Design review of a minibinder against a Bradyrhizobium DUF6894 family protein

The chemical problem at this site is that hydrophobic side chains lie among many acidic ones, so a binder has to cover the former while accommodating the charge of the latter. The target is a DUF6894 family protein from Bradyrhizobium, and the site spans a helix, neighbouring strands and an acidic loop. All structures and binding outcomes described here are computed predictions, and none comes from an assay.

Target sequence: MSRYFFSIANGHPFEDDEGTDLPDDTAAWREAVLTVRDIESALQPGGCWTLEVRRDGEIIIRIDIRATTIANL

Starting binder sequence: SRDDARVMRAKTLYYAILLDPDNEEVSSNLARLLAEYFPDEEALRLVEHLREKARRIRQYPASPAEIQRTIQDFARDFRAFVEARRAQQ

The two are predicted to dock like this:
């Protein structure tokens, strides 16, 4: 069991000051992917989000999502 | 815990609603999550309340600190509700 903190670093920043107890880093990865899946439709044209997961004060997971528009939308 | 993970995901879903309150898919995702804890009709009313609050915030832009506090207040209330339901079981 470790405490993991989930934050969004780009766009409109969001900090997690509470954290979530999860069994291990593999469980933290699964929760990060589920979080991305839950919110992916909110990604705007030309936008980007970075989801960061911290354990013991260090970033252990970073998922960068970037939408690049090539044509006019 | 499962409930701990649900509170975390509800928090990030509300964050997404604050950024895009008219996104029906994010709102639907939050409603499905809340329906694990509330009757369906109540979950939908709560989501609509959160969307209306998000629209007001976008009209009168809140500071990053106010947005953070708004999300934390929701998470605290939801966690308290989840814990109260568990105590009744």
């Amino acid at each position: 069991m470790s405490r993991y903190f989930f934050s969004i670093a780009n766009g409109h920043p969001f900090e997690d000051d509470e954290g979530t107890d999860l069994p291990d880093d593999t469980a933290a990865w699964r929760e990060a992917v589920l979080t991305v899946r839950d919110i992916e439709s909110a990604l705007q044209p030309g936008g980007c989000w970075t989801l960061e997961v911290r354990r013991d004060g260090e970033i252990i997971i970073r998922i960068d999502i970037r939408a690049t528009t090539i044509a006019n939308l | 815990s499962r409930d701990d993970a649900r509170v975390m995901r509800a928090k990030t879903l509300y964050y997404a609603i604050l950024l895009d309150p008219d996104n029906e898919e994010v709102s639907s995702n939050l409603a499905r999550l809340l329906a694990e804890y509330f009757p369906d009709e109540e979950a939908l009313r709560l989501v609509e309340h959160l969307r209306e609050k998000a629209r007001r915030i976008r009209q009168y832009p809140a500071s990053p600190a106010e947005i953070q506090r708004t999300i934390q207040d929701f998470a605290r209330d939801f966690r308290a509700f989840v814990e109260a339901r568990r105590a009744q079981q």

In the starting model, the binder's first helix makes much of the interface. Its Met8, Thr12, Tyr15 and Ala16 rest against target Phe6, Thr35, Ile8 and Ile39, respectively. Binder Arg9 pairs with target Asp38, and binder Lys11 with target Asp16 and Glu18. The binder's second helix and the loop before it meet target Asp38 and Ser41, while its fourth helix follows the target loop from Phe14 to Glu18.

1. Following V26L+Q72R, predicted affinity increases over the starting design. Binder Val26 only grazes the target, whereas the longer leucine settles against target Ile39 and Ala42. At binder position 72, hydrogen bonds to target Asp17 and the Glu15 backbone give way to a salt bridge with Asp17. Better hydrophobic filling and charge pairing may both help, but the trial does not separate them. This design becomes the current lead.

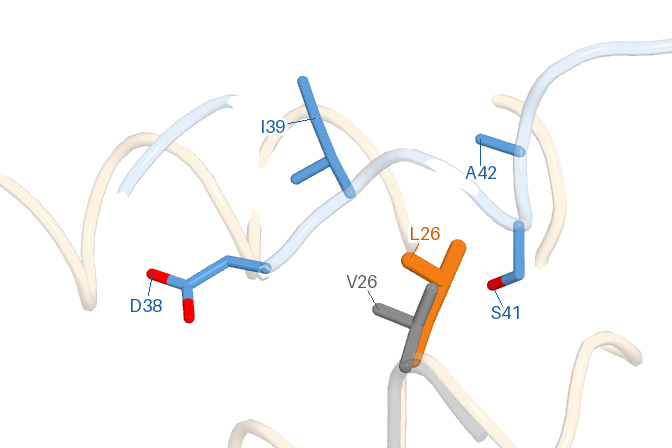
V26L beside target Asp38, Ile39, Ser41 and Ala42, with the old side chain gray, the new one orange and target residues blue. Each close-up shows one of several predicted models, with close polar atoms joined by dashes; some don't hold up in repeat predictions, and the text doesn't count them.

2. S1E+Q68I is flagged as probably far looser in modelled binding than the current lead. Binder Ser1 makes a backbone-to-backbone hydrogen bond with target Asp21; glutamate loses it and brings another acid to an acidic edge. Binder Gln68 lightly brushes target Pro13, Phe14 and Glu15, and isoleucine keeps no lasting contact there. Either swap could be responsible, and neither is kept.

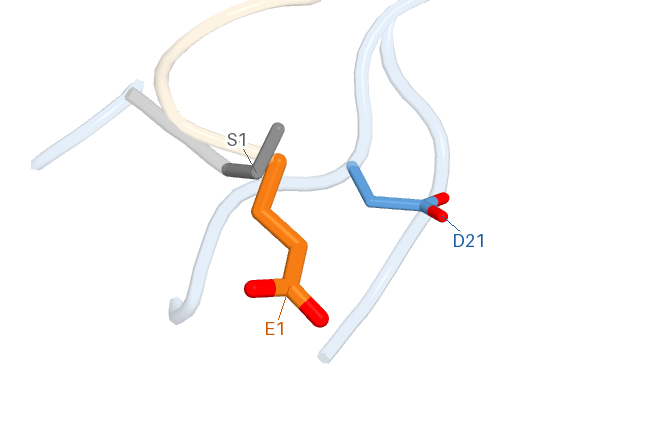
S1E shown with target Asp21.

3. With A16G+R72M, the binder is expected to hold the target much less avidly. Glycine removes the methyl group that binder Ala16 sets against target Ile39, and it generally makes a helix less stable. Binder Met72 lies against target Phe14 but cannot replace arginine's salt bridge to target Asp17. A hydrogen bond from binder Tyr15 to target Asn10 also disappears. The lead is unchanged.

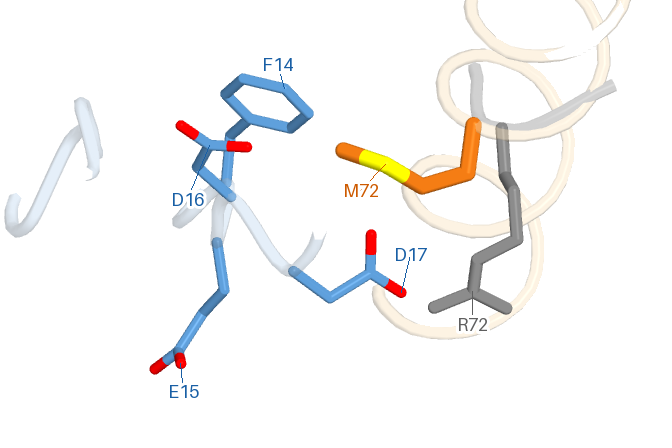
R72M shown with target Phe14, Glu15, Asp16 and Asp17.

4. The I57L+P61G variant is predicted to bind the target better than the current lead. Binder position 57 is in the third helix and position 61 is in a loop, and neither engages the target consistently before or after. The contacts do not explain the gain, though an effect on the binder's own fold is possible. Both swaps are carried forward.

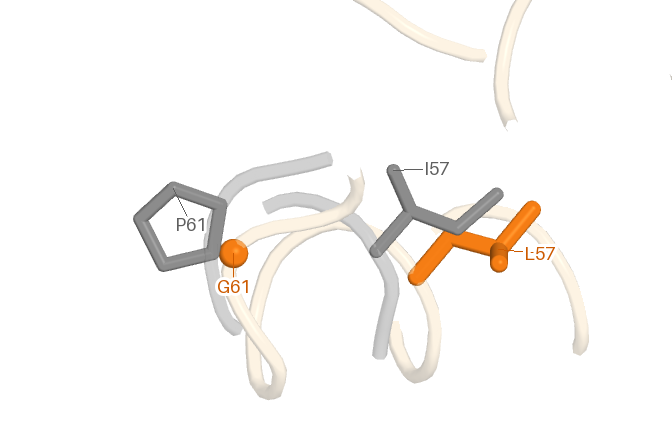
I57L+P61G in the binder, with no target residue near enough to be drawn.

5. With Y15K+L19F, computed binding suffers badly. Binder Tyr15, in the first helix, lies against target Ile8, His12 and Phe14. Lysine still meets the latter two and hydrogen-bonds to the target backbone at His12 and Pro13, but it loses Ile8. Binder Phe19 rests on target His12 as leucine does. Losing the tyrosine ring is a plausible cause, although that swap is not tested alone. Both are dropped.

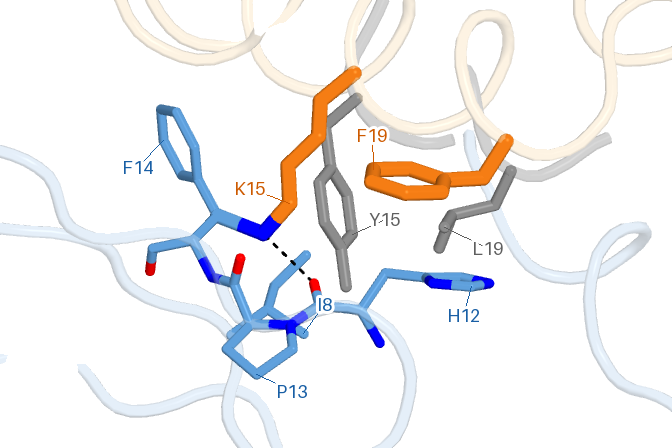
Y15K+L19F shown with target Ile8, His12, Pro13 and Phe14.

6. Following M8I+R9I, predicted binding is sharply reduced. In the current lead, binder Met8 covers target Phe6, while binder Arg9 lies along target Leu34 and forms a salt bridge with Asp38. The variant cannot be placed reliably on the target, so its contacts are unknown. The swaps remove a positive charge and put adjacent beta-branched residues in the first helix, either of which could matter. Neither is retained.

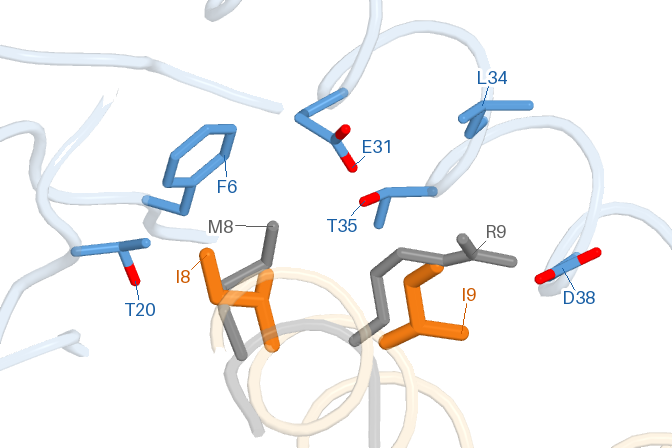
M8I+R9I shown with target residues including Phe6, Leu34 and Asp38.

7. Modelled affinity after L13E falls steeply relative to the current lead. Binder Leu13, in the first helix, sits against target Asp38 and Ile39. Glutamate replaces that packing with a negative charge close to Asp38, and binder Thr12 also loses contact with target Ile39. Lost hydrophobic packing, probably compounded by repulsion, would account for the result. Leucine stays.

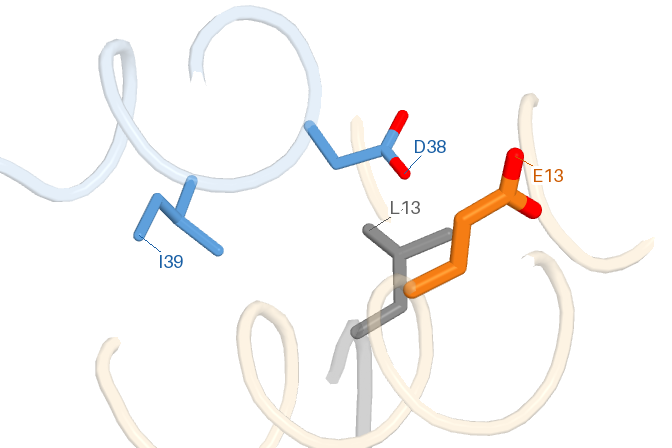
L13E shown with target Asp38 and Ile39.

8. The prediction flags N29I as probably far looser than the current lead. From the second helix, binder Asn29 hydrogen-bonds to the backbone of target Asp38. Isoleucine touches the same residue, but its side chain cannot make that bond. The position appears to need a polar partner for the target backbone more than added hydrophobic surface, and asparagine is retained.

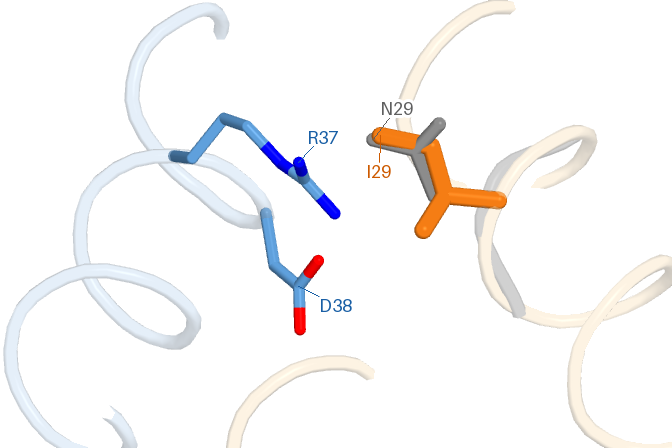
N29I shown with target Arg37 and Asp38.

9. With E25K, the binder is expected to bind much as before. Binder Glu25, in the second helix, leans on target Ser41 and lies near the like charge of target Glu40. Lysine keeps the serine contact and removes the apparent repulsion. The lack of benefit suggests that this charge pairing costs little, perhaps because water screens it. The current lead keeps glutamate.

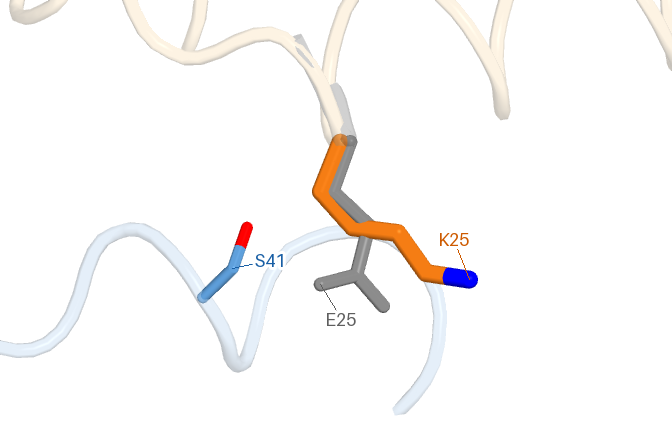
E25K shown with target Ser41.

10. The R9L variant binds far worse in the prediction. Leucine could in principle replace the packing of binder Arg9 against target Leu34, but not its salt bridge to target Asp38, and no dependable bound arrangement emerges. Here binder Met8 is intact and the replacement suits a helix, which points to arginine's charge and reach as important in themselves. The swap is dropped.

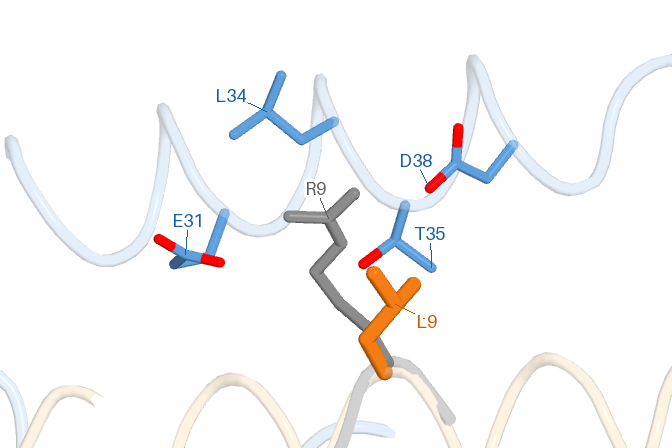
R9L shown with target Glu31, Leu34, Thr35 and Asp38.

11. As for L26F, modelled binding suffers greatly. Phenylalanine keeps the contacts of binder Leu26 with target Ile39 and Ala42 and also presses on Ser41. Binder Glu25 gains a hydrogen bond to that serine, while binder Asn23 loses its bond to the serine's backbone. The ring may be too bulky to fit without disturbing its polar neighbours. Leucine remains.

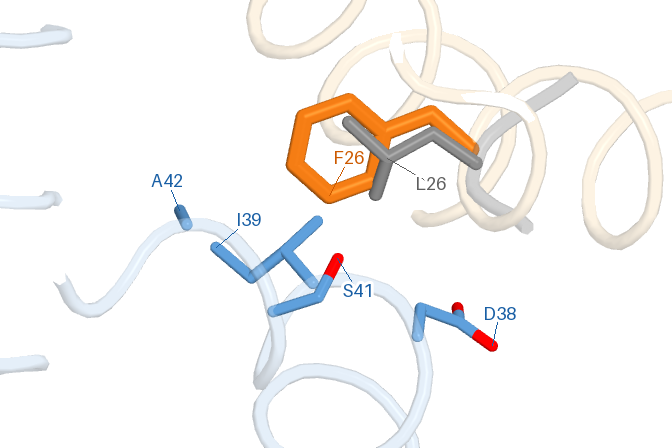
L26F shown with target Asp38, Ile39, Ser41 and Ala42.

12. Following I71A, predicted binding is enhanced. Alanine still touches target Phe14, and more of the binder's fourth helix engages: Pro64 meets target His12, while Gln68 contacts target Phe14 and hydrogen-bonds to the Pro13 backbone. In exchange, binder Lys11 loses its salt bridge to target Glu18, and binder Tyr15 its contacts with target His12. The smaller side chain may let the helix settle closer to the target loop. This variant becomes the current lead.

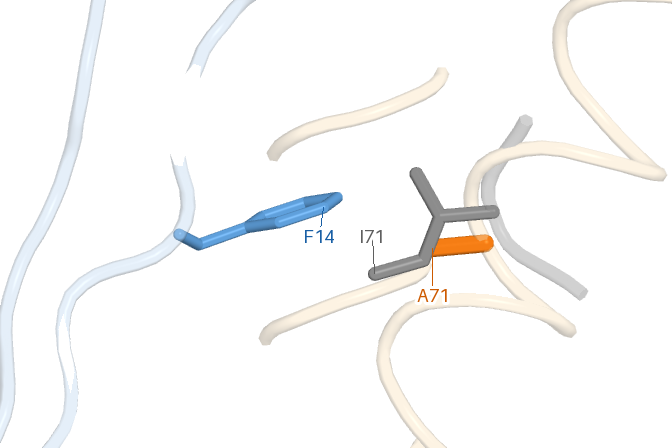
I71A shown with target Phe14.

13. Computed affinity after L19D+R72N decreases greatly against the current lead. Binder Leu19 only skims target Asn10, whereas aspartate contacts and hydrogen-bonds to target His12. The short binder Asn72, however, gives up arginine's hold on target Phe14, the Glu15 backbone and Asp17. Binder Tyr15 shifts from target Ile8 toward His12 and Pro13, while binder Lys11 and Pro64 lose target Asp16 and His12, respectively. The cost cannot be assigned to one swap, and neither is kept.

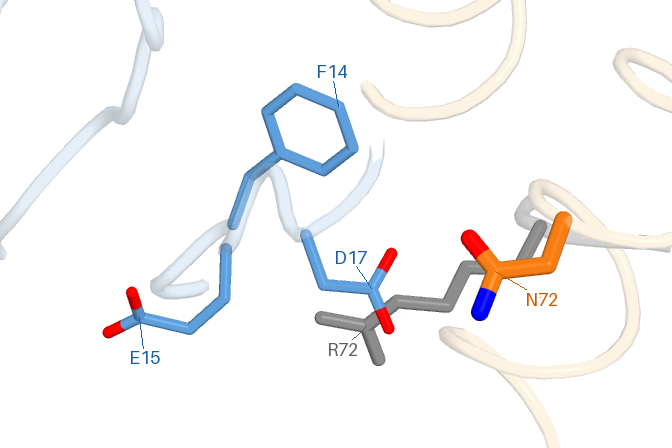
R72N shown with target Phe14, Glu15 and Asp17.

14. A5Y+P64S is flagged as probably much looser in predicted binding. Binder Ala5, in the first helix, sits against target Glu31, and tyrosine extends that contact to target Leu22. Serine scarcely reaches target His12, on which binder Pro64 rests. Binder Asp4 loses target Thr20, although binder Asp20 gains a hydrogen bond to target Gln44. Crowding by the ring or loss of the proline contact could be responsible. The lead stands.

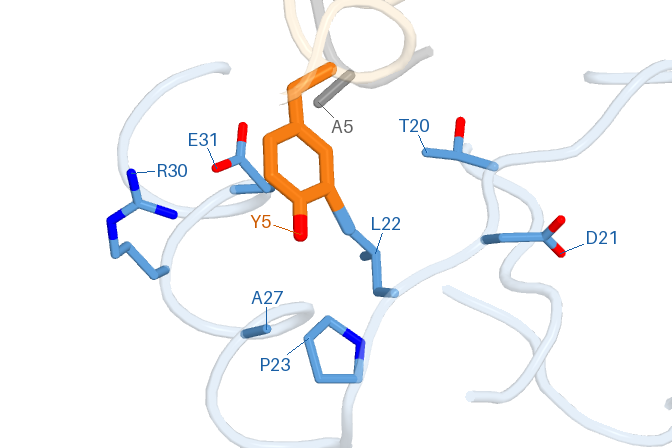
A5Y shown with target residues including Thr20, Leu22 and Glu31.

15. With D20Y+N23G, the modelled binder may well bind far less avidly. Both swaps lie in the loop after its first helix. Tyrosine turns a glancing contact with target Ala42 and Gln44 into packing, but glycine loses the hydrogen bonds of binder Asn23 to the side chain and backbone of target Ser41. Elsewhere, binder Leu13 gains target Ile39 and binder Arg72 leaves target Phe14. The new packing seems not to repay the losses, and both swaps are dropped.

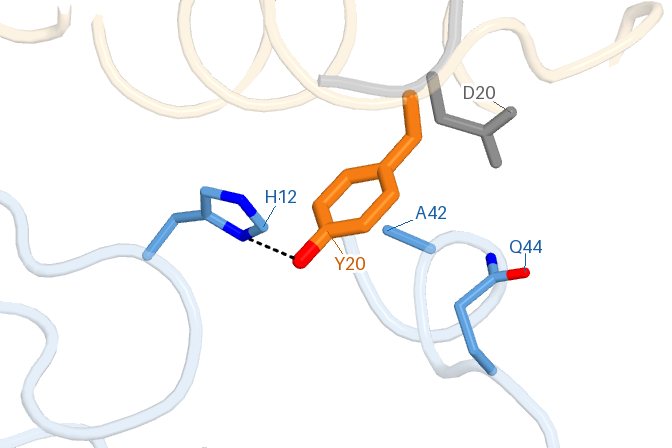
D20Y shown with target His12, Ala42 and Gln44.

16. The E25D variant is predicted to bind about as well as the current lead. The shorter acid still rests against target Ser41 and is no longer close to target Glu40. Together with E25K, this suggests that binder position 25 is fairly indifferent to charge and length. Glutamate stays.

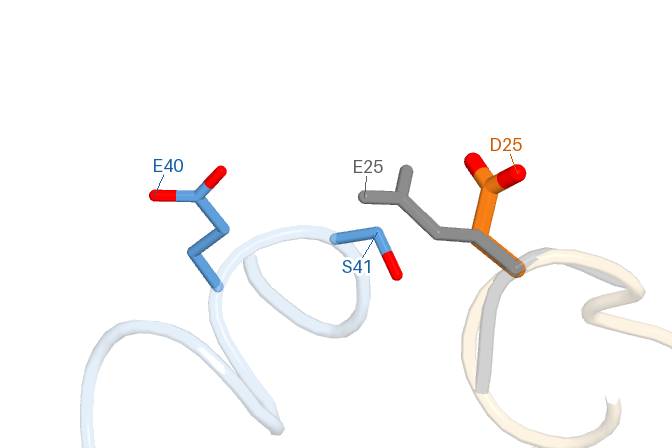
E25D shown with target Glu40 and Ser41.

17. In the case of L19D+D20E, computed binding suffers heavily. Binder Glu20 reaches far enough to hydrogen-bond to target Gln44, which aspartate only brushes, while binder position 19 loses its faint contact with target Asn10. Binder Tyr15 gains a bond to the target His12 backbone but leaves Ile8, and binder Lys11 and Gln68 lose their links to target Asp16 and Pro13. The Ile8 and Asp16 losses also occur in trial 13, which casts suspicion on L19D without isolating it. Neither swap is kept.

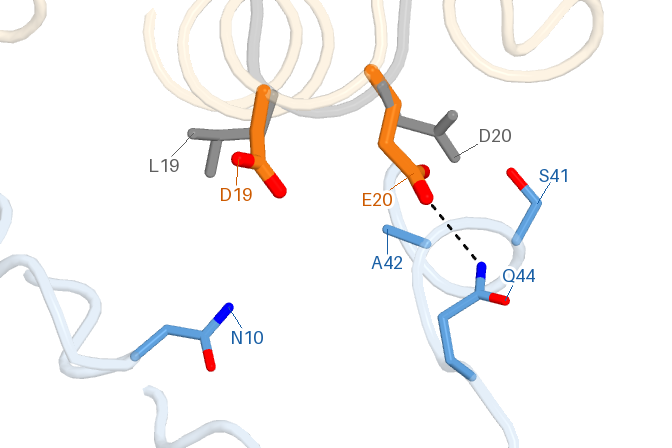
L19D+D20E shown with target Asn10, Ser41, Ala42 and Gln44.

18. Following L13K, predicted binding is greatly reduced. Lysine keeps leucine's contact with target Asp38 and even adds a salt bridge to it. Binder Tyr15 and Leu19 gain contacts around target His12, but binder Asp4 and Ala5 come away from target Thr20 and Glu31, and binder Asn23 loses a hydrogen bond to target Ser41. Since both charges fare poorly here, the position probably needs a nonpolar side chain to seat the helix. Leucine is retained.

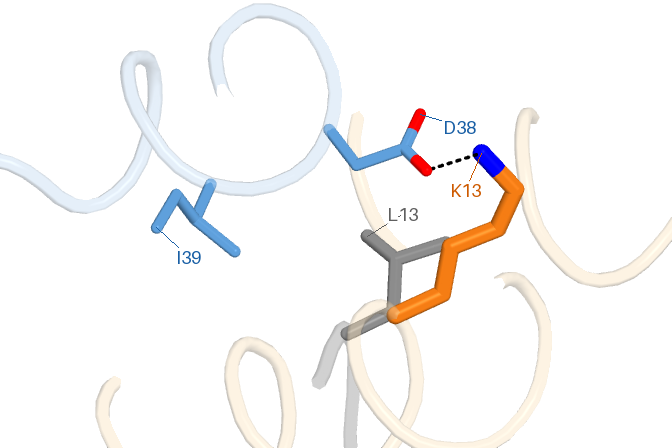
L13K shown with target Asp38 and Ile39.

The best design overall is that of trial 12, carrying V26L+I57L+P61G+I71A+Q72R. It is predicted to bind far better than the starting design, and its interface is modelled with confidence.

Final binder sequence: SRDDARVMRAKTLYYAILLDPDNEELSSNLARLLAEYFPDEEALRLVEHLREKARRLRQYGASPAEIQRTARDFARDFRAFVEARRAQQ

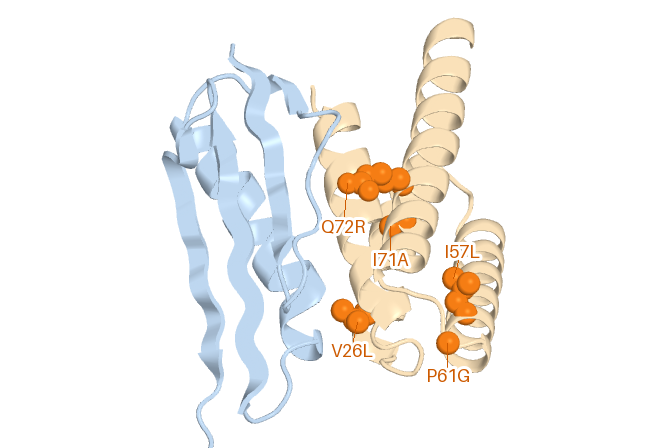
The whole final complex, with the target pale blue, the binder pale orange and side chains that differ from the start as orange spheres.

The predictions favor a first helix that combines hydrophobic packing with well-placed positive charge. The clearest evidence is for binder Arg9, paired with target Asp38, and nonpolar binder Leu13 beside it. Binder Met8, Tyr15 and Ala16 cover target Phe6, Ile8, Phe14 and Ile39 and look worth preserving, though they are changed only in paired swaps. Around target Asp38 to Ala42, the models favor a medium aliphatic residue at binder position 26 and a hydrogen-bonding asparagine at 29, and probably at 23. Along the target's acidic loop, they favor a small residue at binder position 71 against target Phe14 and, on the evidence of paired swaps, arginine at 72 reaching target Asp17. Binder position 25 tolerates either charge.

The predictions disfavor an aliphatic replacement at binder position 9 or 29, either charge at 13, an aromatic ring at 26 and, less certainly, an acid at 19. On this target, a new salt bridge or a larger side chain is no assurance of better predicted binding, particularly when existing packing or hydrogen bonds are lost along the way.